The target was phosphoribosylpyrophosphate synthetase from Pontibacter.

Target sequence: MPSYSTLQEAIAALREQGFTHTFIIQNKQIFCPDREQTINPEQLTLLERHPIADPQLGQRELYGFRTHDGALALMTNTYAEYEPEVFENIFSRCVHHTTRRA

Starting nanobody binder, numbered sequentially along its chain: QVQLAESGGGLVQAGGSLRLSCAASGRTSSIYQMGWFRQAPGKERDFVAGILVIDGYTYYADSVKGRFTITRDNYKNTLYLQMDSLKPEDTAVYYCKGGPVRRSRRGTYDVWGQGTLVTVSS

The two are predicted to dock like this:
């Protein structure tokens, strides 16, 4: 499993693998600025998850997602430093596709 | 409190260039993203360019890709928009935005500058 020394190194590597879109958190939703679209987290597939101990930024994670229509996009966990409960709510919906039986 | 002040707007001929500045003051290390928006008369405010402040990641509206460049000087807490190959359709009031910004109390807020006018003449 590749290990990255900096967030920028990890981003460059995944860009080279075709993760050409970017996700940010805006208005408590995932937003893809380069497509000008709000993204439904429950329609994403998490393909890659990279923890990085960045010398300047500290602990970070980089995620590689595939959209329902096949686009590849990156997101970081930086937003969690601002609104951790919002980020966790969104991120859990990205990774939990299993229907629960009540 | 974070405050934003734009400068650098003015009148320019089509094909010309301008550089806008947005000086941020206050606790600017707490800003998640900054960006530029513009509003032409009678239109809604449209996204132009953005940057994730900590991550350094930049992104652009399709209408300005290849012509506009957003940069940020983290030391000076200043956001720049270099606008090249200007067209009359770029005429608008340009706004700097930062947010979310963490408060010393719980919660976050967005902040906007007051805008700077760019007029591109034929």
């Amino acid at each position: 499993m590749p290990s990255y020394s900096t967030l920028q190194e990890a981003i460059a590597a995944l860009r080279e693998q075709g993760f050409t879109h970017t996700f940010i958190i805006q208005n408590k939703q995932i937003f893809c600025p380069d497509r000008e679209q709000t993204i439904n987290p429950e329609q994403l597939t998490l393909l890659e998850r990279h923890p990085i101990a960045d010398p300047q930024l500290g602990q970070r994670e980089l995620y590689g997602f595939r959209t329902h229509d096949g686009a590849l996009a990156l997101m970081t966990n930086t937003y969690a430093e601002y609104e951790p409960e919002v980020f966790e709510n969104i991120f859990s919906r990205c990774v939990h596709h299993t229907t629960r039986r009540a | 409190q974070v405050q934003l002040a734009e400068s650098g707007g003015g009148l320019v001929q089509a094909g010309g260039s301008l550089r806008l500045s947005c000086a941020a003051s206050g606790r600017t290390s707490s800003i998640y993203q900054m960006g530029w928006f513009r509003q032409a008369p009678g239109k809604e405010r449209d996204f132009v360019a953005g940057i994730l402040v900590i991550d350094g990641y930049t992104y652009y509206a399709d209408s300005v890709k290849g012509r506009f460049t957003i940069t940020r000087d983290n030391y000076k807490n200043t956001l720049y928009l270099q606008m090249d190959s200007l067209k009359p359709e770029d005429t608008a009031v340009y706004y700097c935005k930062g947010g979310p910004v963490r408060r010393s109390r719980r919660g976050t807020y967005d902040v906007w500058g007051q805008g700077t006018l760019v007029t591109v003449s034929s």

All structures and changes in binding described here were computed predictions, and none was checked by experiment.

The first step made three mutations in the starting design, which served as the reference: I31R, Y32N and L52Y. In the binder's CDR1 loop, Ile31 formed a backbone hydrogen bond to target Tyr82, and Tyr32 lay against target Thr78, Tyr79 and Tyr82. In CDR2, Leu52 touched target Ile24. Within the binder, these changes greatly decreased its predicted affinity for the target. No reliable bound arrangement emerged, and the variant was dropped. Loss of the aromatic ring at 32 or crowding at 52 may have contributed, but the three effects could not be separated.

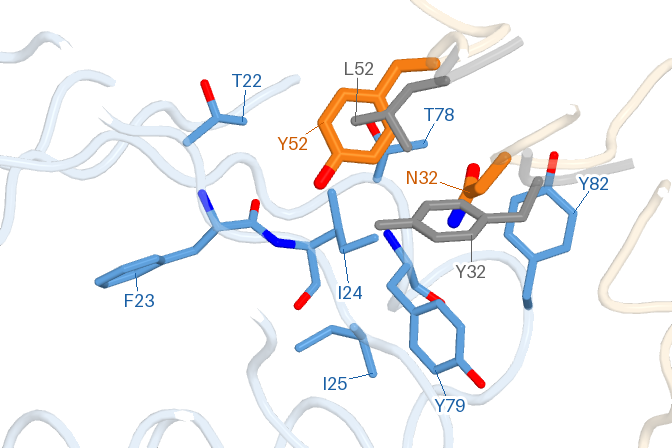
Y32N and L52Y are overlaid on the earlier pose near target Ile24, Thr78, Tyr79 and Tyr82, with old side chains gray, new ones orange and target residues blue. Only one of the repeated predictions is pictured each time, with dashes for its possible hydrogen bonds; a bond that most other predictions lack is treated as absent in the text.

Step 2 introduced Y57F in CDR2. The binder's Tyr57 rested against target Ile11, Arg15 and Thr22 and hydrogen-bonded to the latter two. Carrying Y57F, the binder formed a predicted interaction with the target that was stronger than that of the reference. Phe57 gave up the hydrogen bonds, kept the same neighbors and also reached target Leu74 and Thr76. A hydroxyl must shed water to enter an interface, and in this partly hydrophobic site its hydrogen bonds may not have repaid that cost. The Y57F variant became the reference.

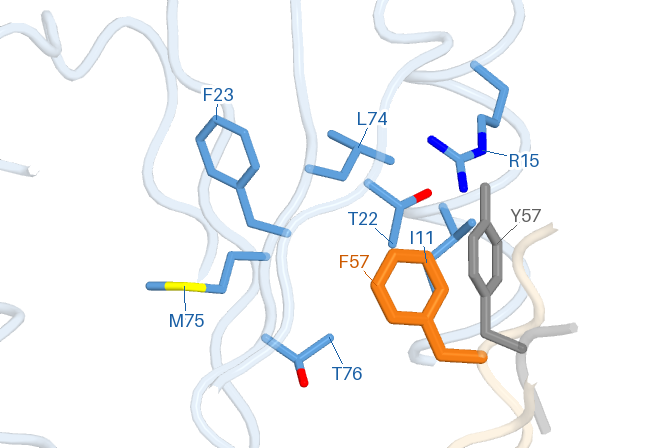
Y57F is shown among target Ile11, Arg15, Thr22, Leu74 and Thr76.

Step 3 paired G56D in CDR2 with R103L in CDR3. Gly56 only grazed target Gln8, and Arg103 had no lasting partner on the target. With both mutations, predicted binding weakened sharply. The binder could not be placed with confidence, and the sparse contacts of the original residues did not explain why. Neither mutation was kept.

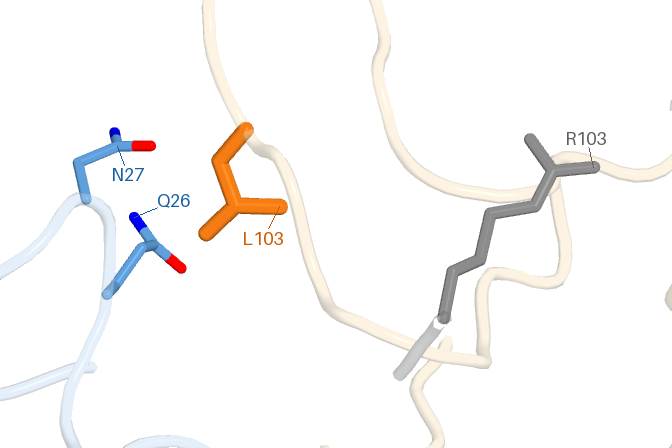
R103L is overlaid on the earlier pose near target Gln26 and Asn27.

Step 4 tested R102V. In CDR3, Arg102 leaned on target Tyr82 and hydrogen-bonded to the backbone of target Glu81. The R102V variant's modelled binding fell far short of the reference's, and it yielded no dependable complex. Short, branched valine probably could not match the reach of arginine, and it may also have altered the loop's shape. Arg102 stayed.

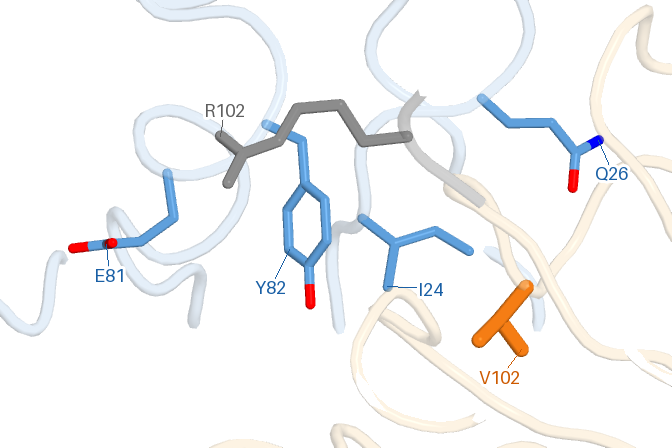
R102V is superimposed on the earlier pose beside target Glu81 and Tyr82.

Step 5 combined the reversion F57Y with P100A and D110A in CDR3. Phe57 occupied the site around target Ile11 and Leu74, Pro100 touched target Tyr79, and Asp110 made no consistent contact. Carrying these mutations, the binder was severely impaired in predicted binding relative to the reference, and its position became uncertain. Tyr57 had supported a bound structure in the starting design, so the alanines probably contributed, perhaps by loosening CDR3. The set was discarded.

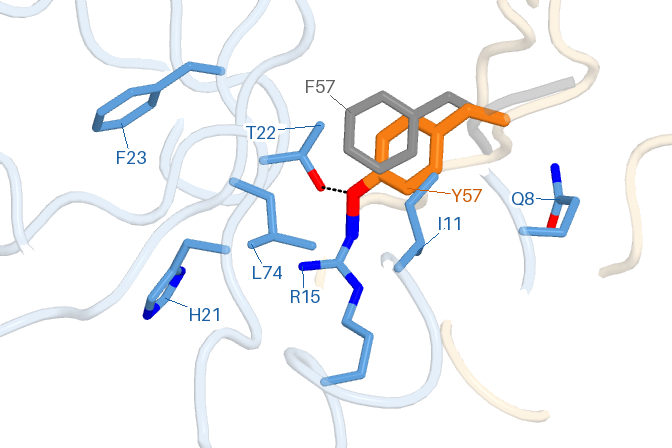
F57Y is shown with target Ile11, Arg15, Thr22 and Leu74.

Step 6 made the mutation L52D, at a CDR2 leucine that lightly brushed target Ile24, Thr76 and Thr78. The model suggested that L52D hindered recognition of the target. Asp52 found no stable partner, and the binder's Tyr32 lost a hydrogen bond that it made to the backbone of target Ile25 in the reference. A carboxylate likely suited this uncharged surface poorly, with effects that spread to the neighboring loop. Leu52 was retained.

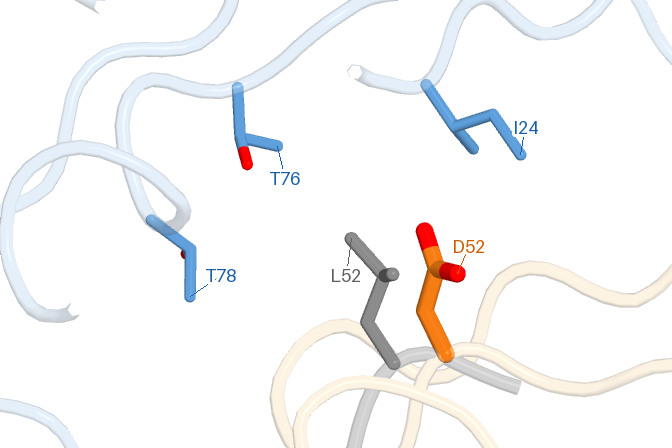
L52D is shown facing target Ile24, Thr76 and Thr78.

Step 7 joined Y32M with R102F. Both original residues touched target Tyr82. Tyr32 also contacted target Thr78, Tyr79 and the Ile25 backbone, while Arg102 bonded to the target's Glu81 backbone. Within the binder, the two changes markedly lowered its computed affinity, leaving no convincing bound structure. Each replacement removed a hydrogen-bonding group and changed the side chain's shape, so either could have been responsible. The reference stood.

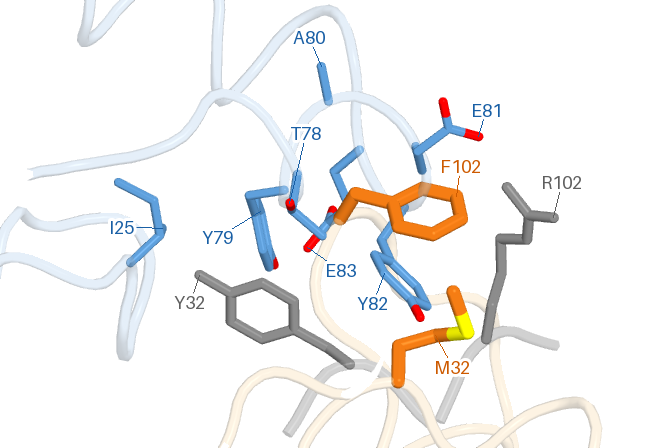
Y32M and R102F are overlaid on the earlier pose near target Ile25, Tyr79, Glu81 and Tyr82.

Step 8 changed two aromatic residues of CDR2 through F57T and Y59E. Phe57 sat among target Ile11, Arg15, Thr22, Leu74 and Thr76, and Tyr59 covered target Thr22, Ile24 and Pro33. Carrying this pair, the binder was predicted to interact far more weakly than the reference did. Its new contacts could not be assigned reliably. Trading two broad rings for a small polar group and a charge plausibly removed much of the loop's nonpolar packing. Both mutations were set aside.

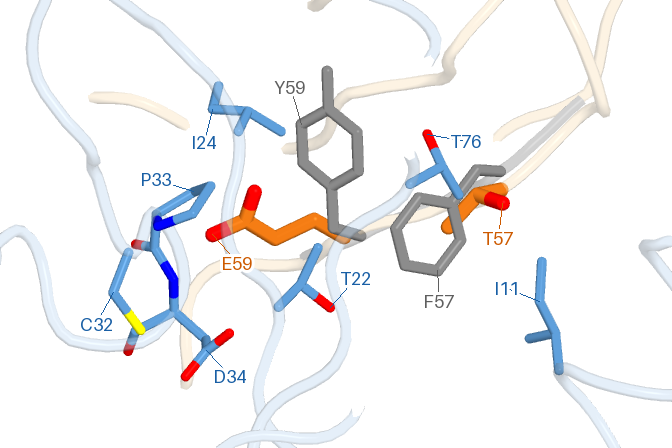
F57T and Y59E are laid onto the earlier pose beside target Ile11, Thr22, Ile24 and Pro33.

Step 9 brought together Y32D, D55Y and Y59F. The binder's Asp55, in CDR2, touched target Leu7, hydrogen-bonded to Thr76 and Thr78, and used its backbone to bond to Gln8. Tyr32 lay against the target helix bearing Tyr79 and Tyr82, and Tyr59 against the patch around target Ile24. With these mutations, expected binding weakened greatly, and no trustworthy complex formed in the model. Losing the ring at 32 or the compact hydrogen-bond acceptor at 55 seemed the likeliest cause, although neither was isolated. None was carried forward.

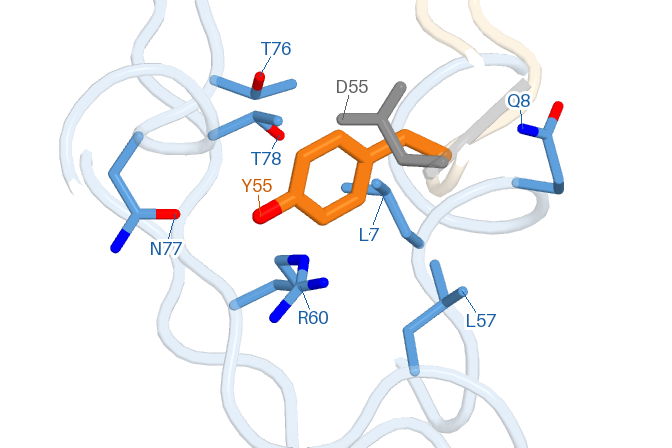
D55Y is overlaid on the earlier pose among target Leu7, Gln8, Thr76 and Thr78.

Step 10 applied G56D alone, at the glycine that skimmed target Gln8. The G56D variant's predicted binding roughly paralleled that of the reference. The backbones of binder Asp56 and Thr58 gained hydrogen bonds to target Gln8 and Arg15, respectively, while Arg102 lost its bond to target Glu81. These shifts may have offset one another. The result also implicated R103L, by itself or in combination, in the loss at step 3. The reference kept Gly56.

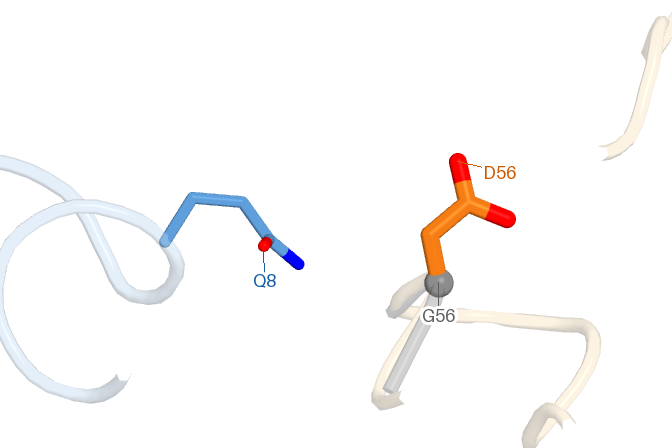
G56D is shown next to target Gln8.

Step 11 altered adjacent CDR1 residues with I31L and Y32H. The Ile31 backbone bonded to target Tyr82, and Tyr32 bridged the target's Ile25 backbone and its Thr78, Tyr79 and Tyr82. Carrying both mutations, the binder was heavily impaired in modelled binding compared with the reference, and it had no well-defined placement. Histidine is aromatic but shorter and more polar than tyrosine, so it may have failed to span the site, though an effect of Leu31 could not be excluded. The pair was rejected.

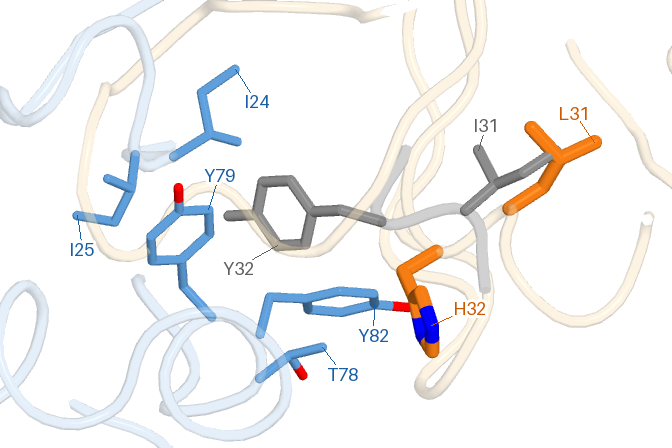
I31L and Y32H are superimposed on the earlier pose near target Ile25, Thr78, Tyr79 and Tyr82.

Step 12 combined I31L and Y32H with F57Y, changing both the CDR1 residues beside target Tyr82 and the CDR2 ring beside target Ile11 and Leu74. The model suggested that the combination strongly hindered recognition of the target, and it gave no credible bound arrangement. This agreed with steps 2 and 11, which offered no reason to expect that Tyr57 would rescue the CDR1 pair. The reference was unchanged.

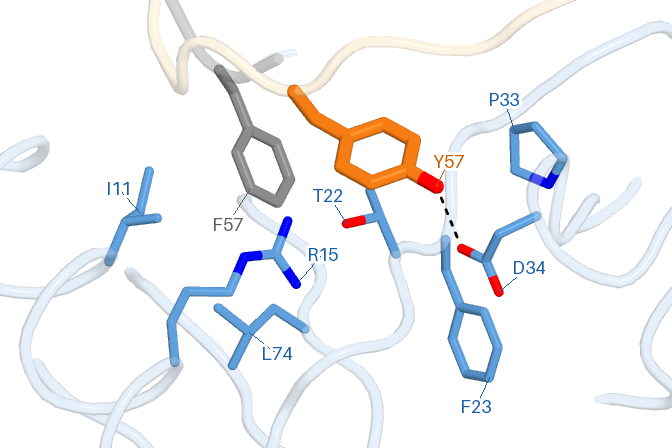
F57Y is shown near target Ile11, Arg15, Thr22 and Pro33.

Step 13 introduced D55H, G56H and K97L. Asp55 hydrogen-bonded to target Thr76 and Thr78, whereas Gly56 and the CDR3 residue Lys97 made only glancing contact with target Gln8 and Gln26, respectively. Within the binder, these changes steeply decreased its predicted affinity, and the interface could not be modelled with confidence. Adjacent histidines might have crowded the CDR2 turn and disrupted its bonds to the threonines, but the part played by K97L was unknown. All three were dropped.

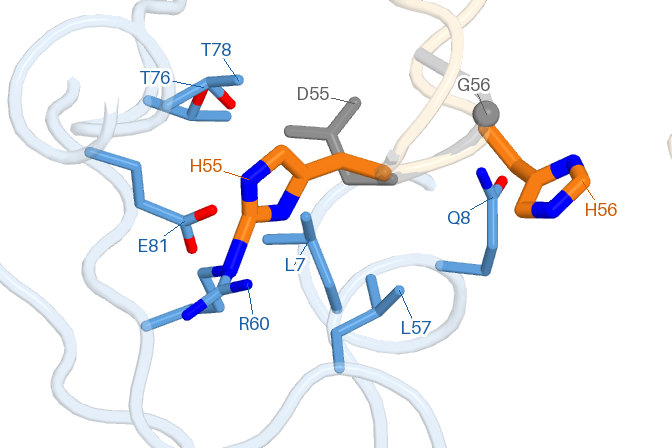
D55H and G56H are shown with target Leu7, Gln8, Thr76 and Thr78.

Step 14 made three CDR2 mutations, D55Y, F57Y and Y59F. The original residues lay along the target from Leu7 and Thr78, through Ile11 and Thr22, to Ile24 and Pro33. Carrying the three, the binder formed a computed interaction much weaker than that of the reference, with no secure orientation. As in steps 9 and 13, a ring had replaced Asp55, which suggested a need for a small polar residue there without proving it. The variant was not kept.

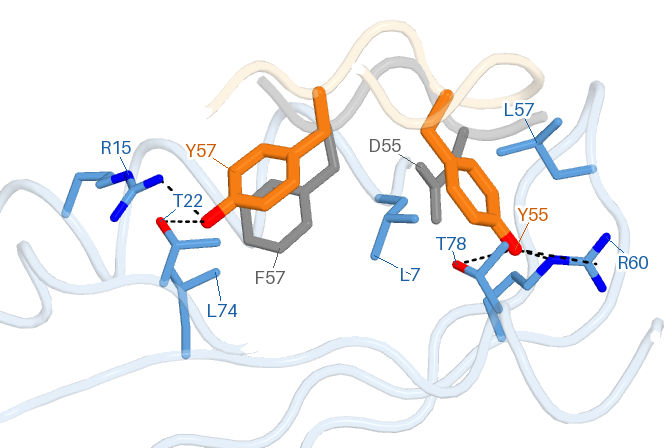
D55Y and F57Y are shown among target Leu7, Arg15, Thr22, Leu74 and Thr78.

Step 15 changed CDR3 through G99T, V101P and T108V. Gly99 and Val101 had no persistent target contacts, and Thr108 only just reached target Glu83. With these mutations, predicted binding improved. Pro101 settled against target Tyr82 and made a backbone hydrogen bond to Tyr79, Thr99 brushed target Gln26, and Val108 had no regular partner.

Elsewhere, binder Leu52 gained contact with target Thr78, the Thr58 backbone bonded to target Arg15, and framework Lys65 bonded to the backbone of target Thr20. In exchange, binder Tyr32, Pro100 and Arg102 lost their respective contacts with target Thr78, Tyr79 and Glu81. Proline restricts backbone motion and may have held the loop in a shape suited to the target helix, although credit belonged to the set. This variant, which retained Y57F, became the reference.

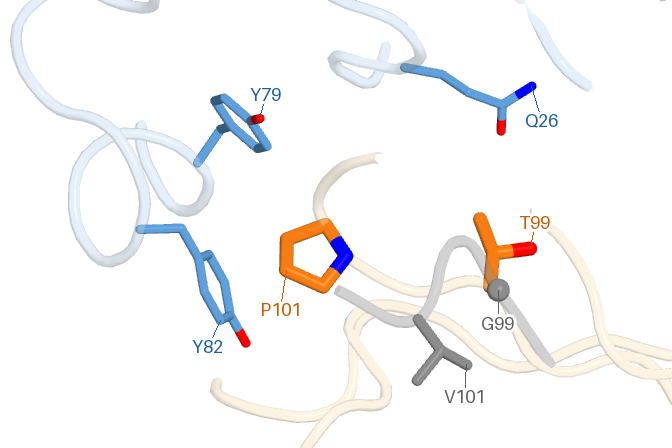
V101P and G99T are shown near target Gln26, Tyr79 and Tyr82, with the old binder laid onto the new pose.

Step 16 tested I54Q, at a CDR2 isoleucine that rested on target Glu81 and Tyr82. The I54Q variant underperformed the reference in predicted binding. Gln54 touched target Thr78 and Tyr82 and hydrogen-bonded to Glu81, but binder Leu52 lost its packing against target Thr78. The new bond apparently did not compensate for accommodating a longer, polar side chain and disturbing its neighbor. The mutation was discarded.

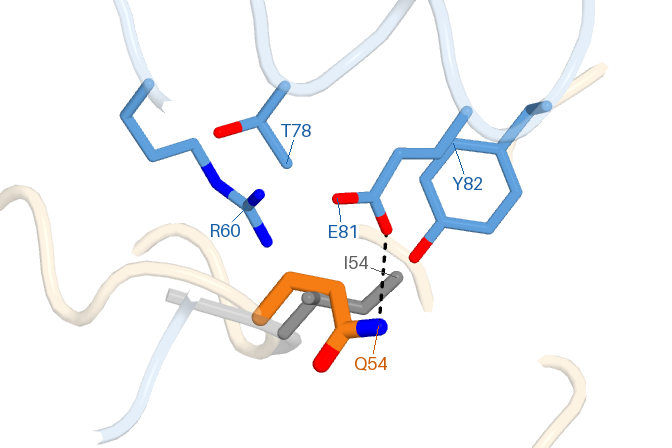
I54Q is shown beside target Arg60, Thr78, Glu81 and Tyr82.

Step 17 made the single mutation Y32T. In this reference, Tyr32 lay against target Tyr79 and Tyr82 and bonded to the backbone of target Ile25. Carrying Y32T, the binder was greatly impaired in expected binding relative to the reference and could no longer be positioned reliably. Threonine offered a hydroxyl but presumably lacked the reach and flat surface of tyrosine. This isolated result supported the view that replacing Tyr32 had harmed the earlier combinations, and the tyrosine stayed.

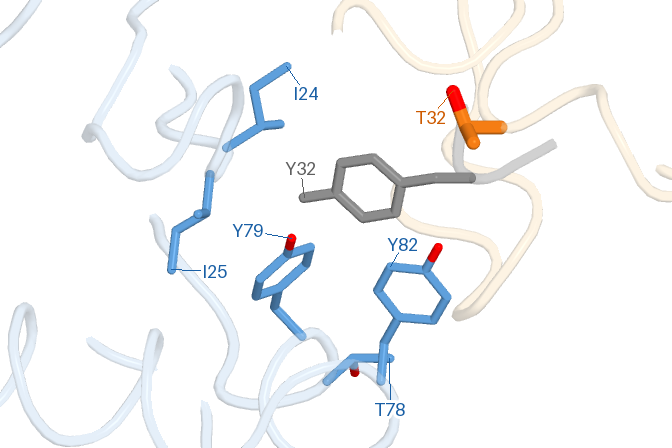
Y32T is shown with target Ile25, Thr78, Tyr79 and Tyr82.

Step 18 paired I54A with R105G. Ile54 contacted target Glu81 and Tyr82, while Arg105 in CDR3 had no sustained contact. The model suggested that the pair enhanced recognition of the target. Ala54 only skimmed target Leu57, Arg60, Thr78, Glu81 and Tyr82, and Gly105 gained no partner, so added contacts did not readily explain the gain. Alanine may have relieved crowding, or glycine may have eased the conformation of CDR3. Both mutations entered the reference.

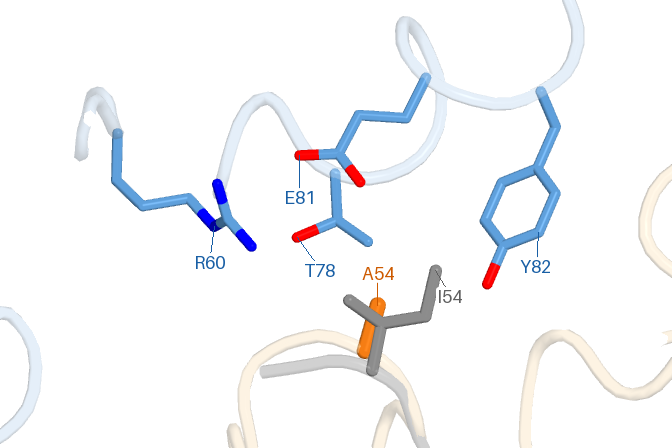
I54A is shown near target Arg60, Thr78, Glu81 and Tyr82.

Step 19 introduced Y59L, at the CDR2 tyrosine spanning target Thr22, Ile24 and Pro33. Within the binder, this change drastically decreased its predicted affinity and left the bound structure uncertain. Hydrophobic character alone seemed insufficient, probably because branched leucine could not cover the patch as a flat ring did. Tyr59 was retained.

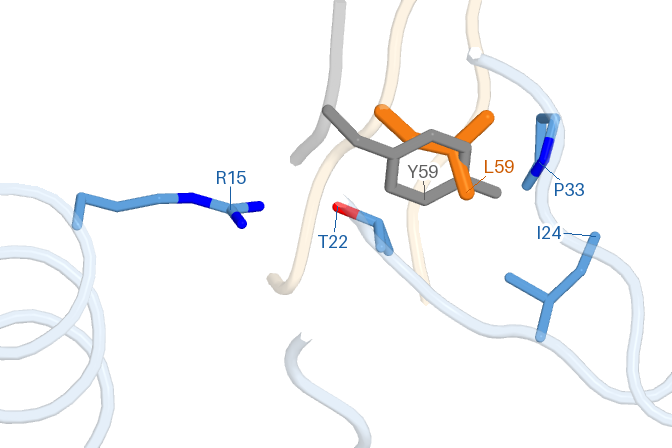
Y59L is shown against target Thr22, Ile24 and Pro33.

The best design was the one from step 18, carrying I54A, Y57F, G99T, V101P, R105G and T108V. Its predicted binding was far better than that of the starting design, and its interface was modelled with moderate confidence.

Final binder sequence: QVQLAESGGGLVQAGGSLRLSCAASGRTSSIYQMGWFRQAPGKERDFVAGILVADGFTYYADSVKGRFTITRDNYKNTLYLQMDSLKPEDTAVYYCKGTPPRRSGRGVYDVWGQGTLVTVSS

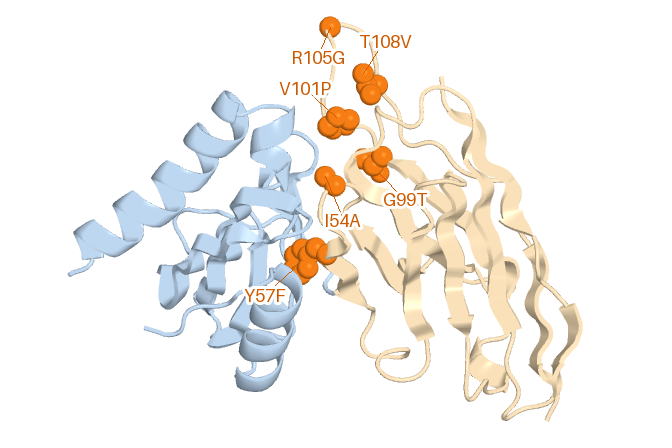
The whole final complex is shown with the target pale blue, the binder pale orange and the side chains that differ from the start as orange spheres.

Taken together, the predictions favored a binder anchored by three aromatic residues. Tyr32 linked the target's Ile25 backbone to its Tyr79 and Tyr82, Tyr59 covered target Thr22, Ile24 and Pro33, and a ring without a hydroxyl, Phe57, suited the site around target Ile11 and Leu74. Between them, nonpolar Leu52 met target Ile24 and Thr78, and compact Asp55 hydrogen-bonded to target Thr76 and Thr78, although Asp55 was never changed alone. In CDR3, the favored arrangement placed Pro101 against target Tyr82 and the long Arg102 beside target Glu83. Pro101 and the small Ala54 were each supported only as part of a group of mutations.

The predictions argued against shrinking the tyrosines at binder positions 32 and 59, placing a negative charge at 52, using glutamine at 54 or shortening Arg102 to valine, and more tentatively against a bulky ring at 55. On this target, they favored well-fitted rings and nonpolar packing over simply adding hydrogen bonds.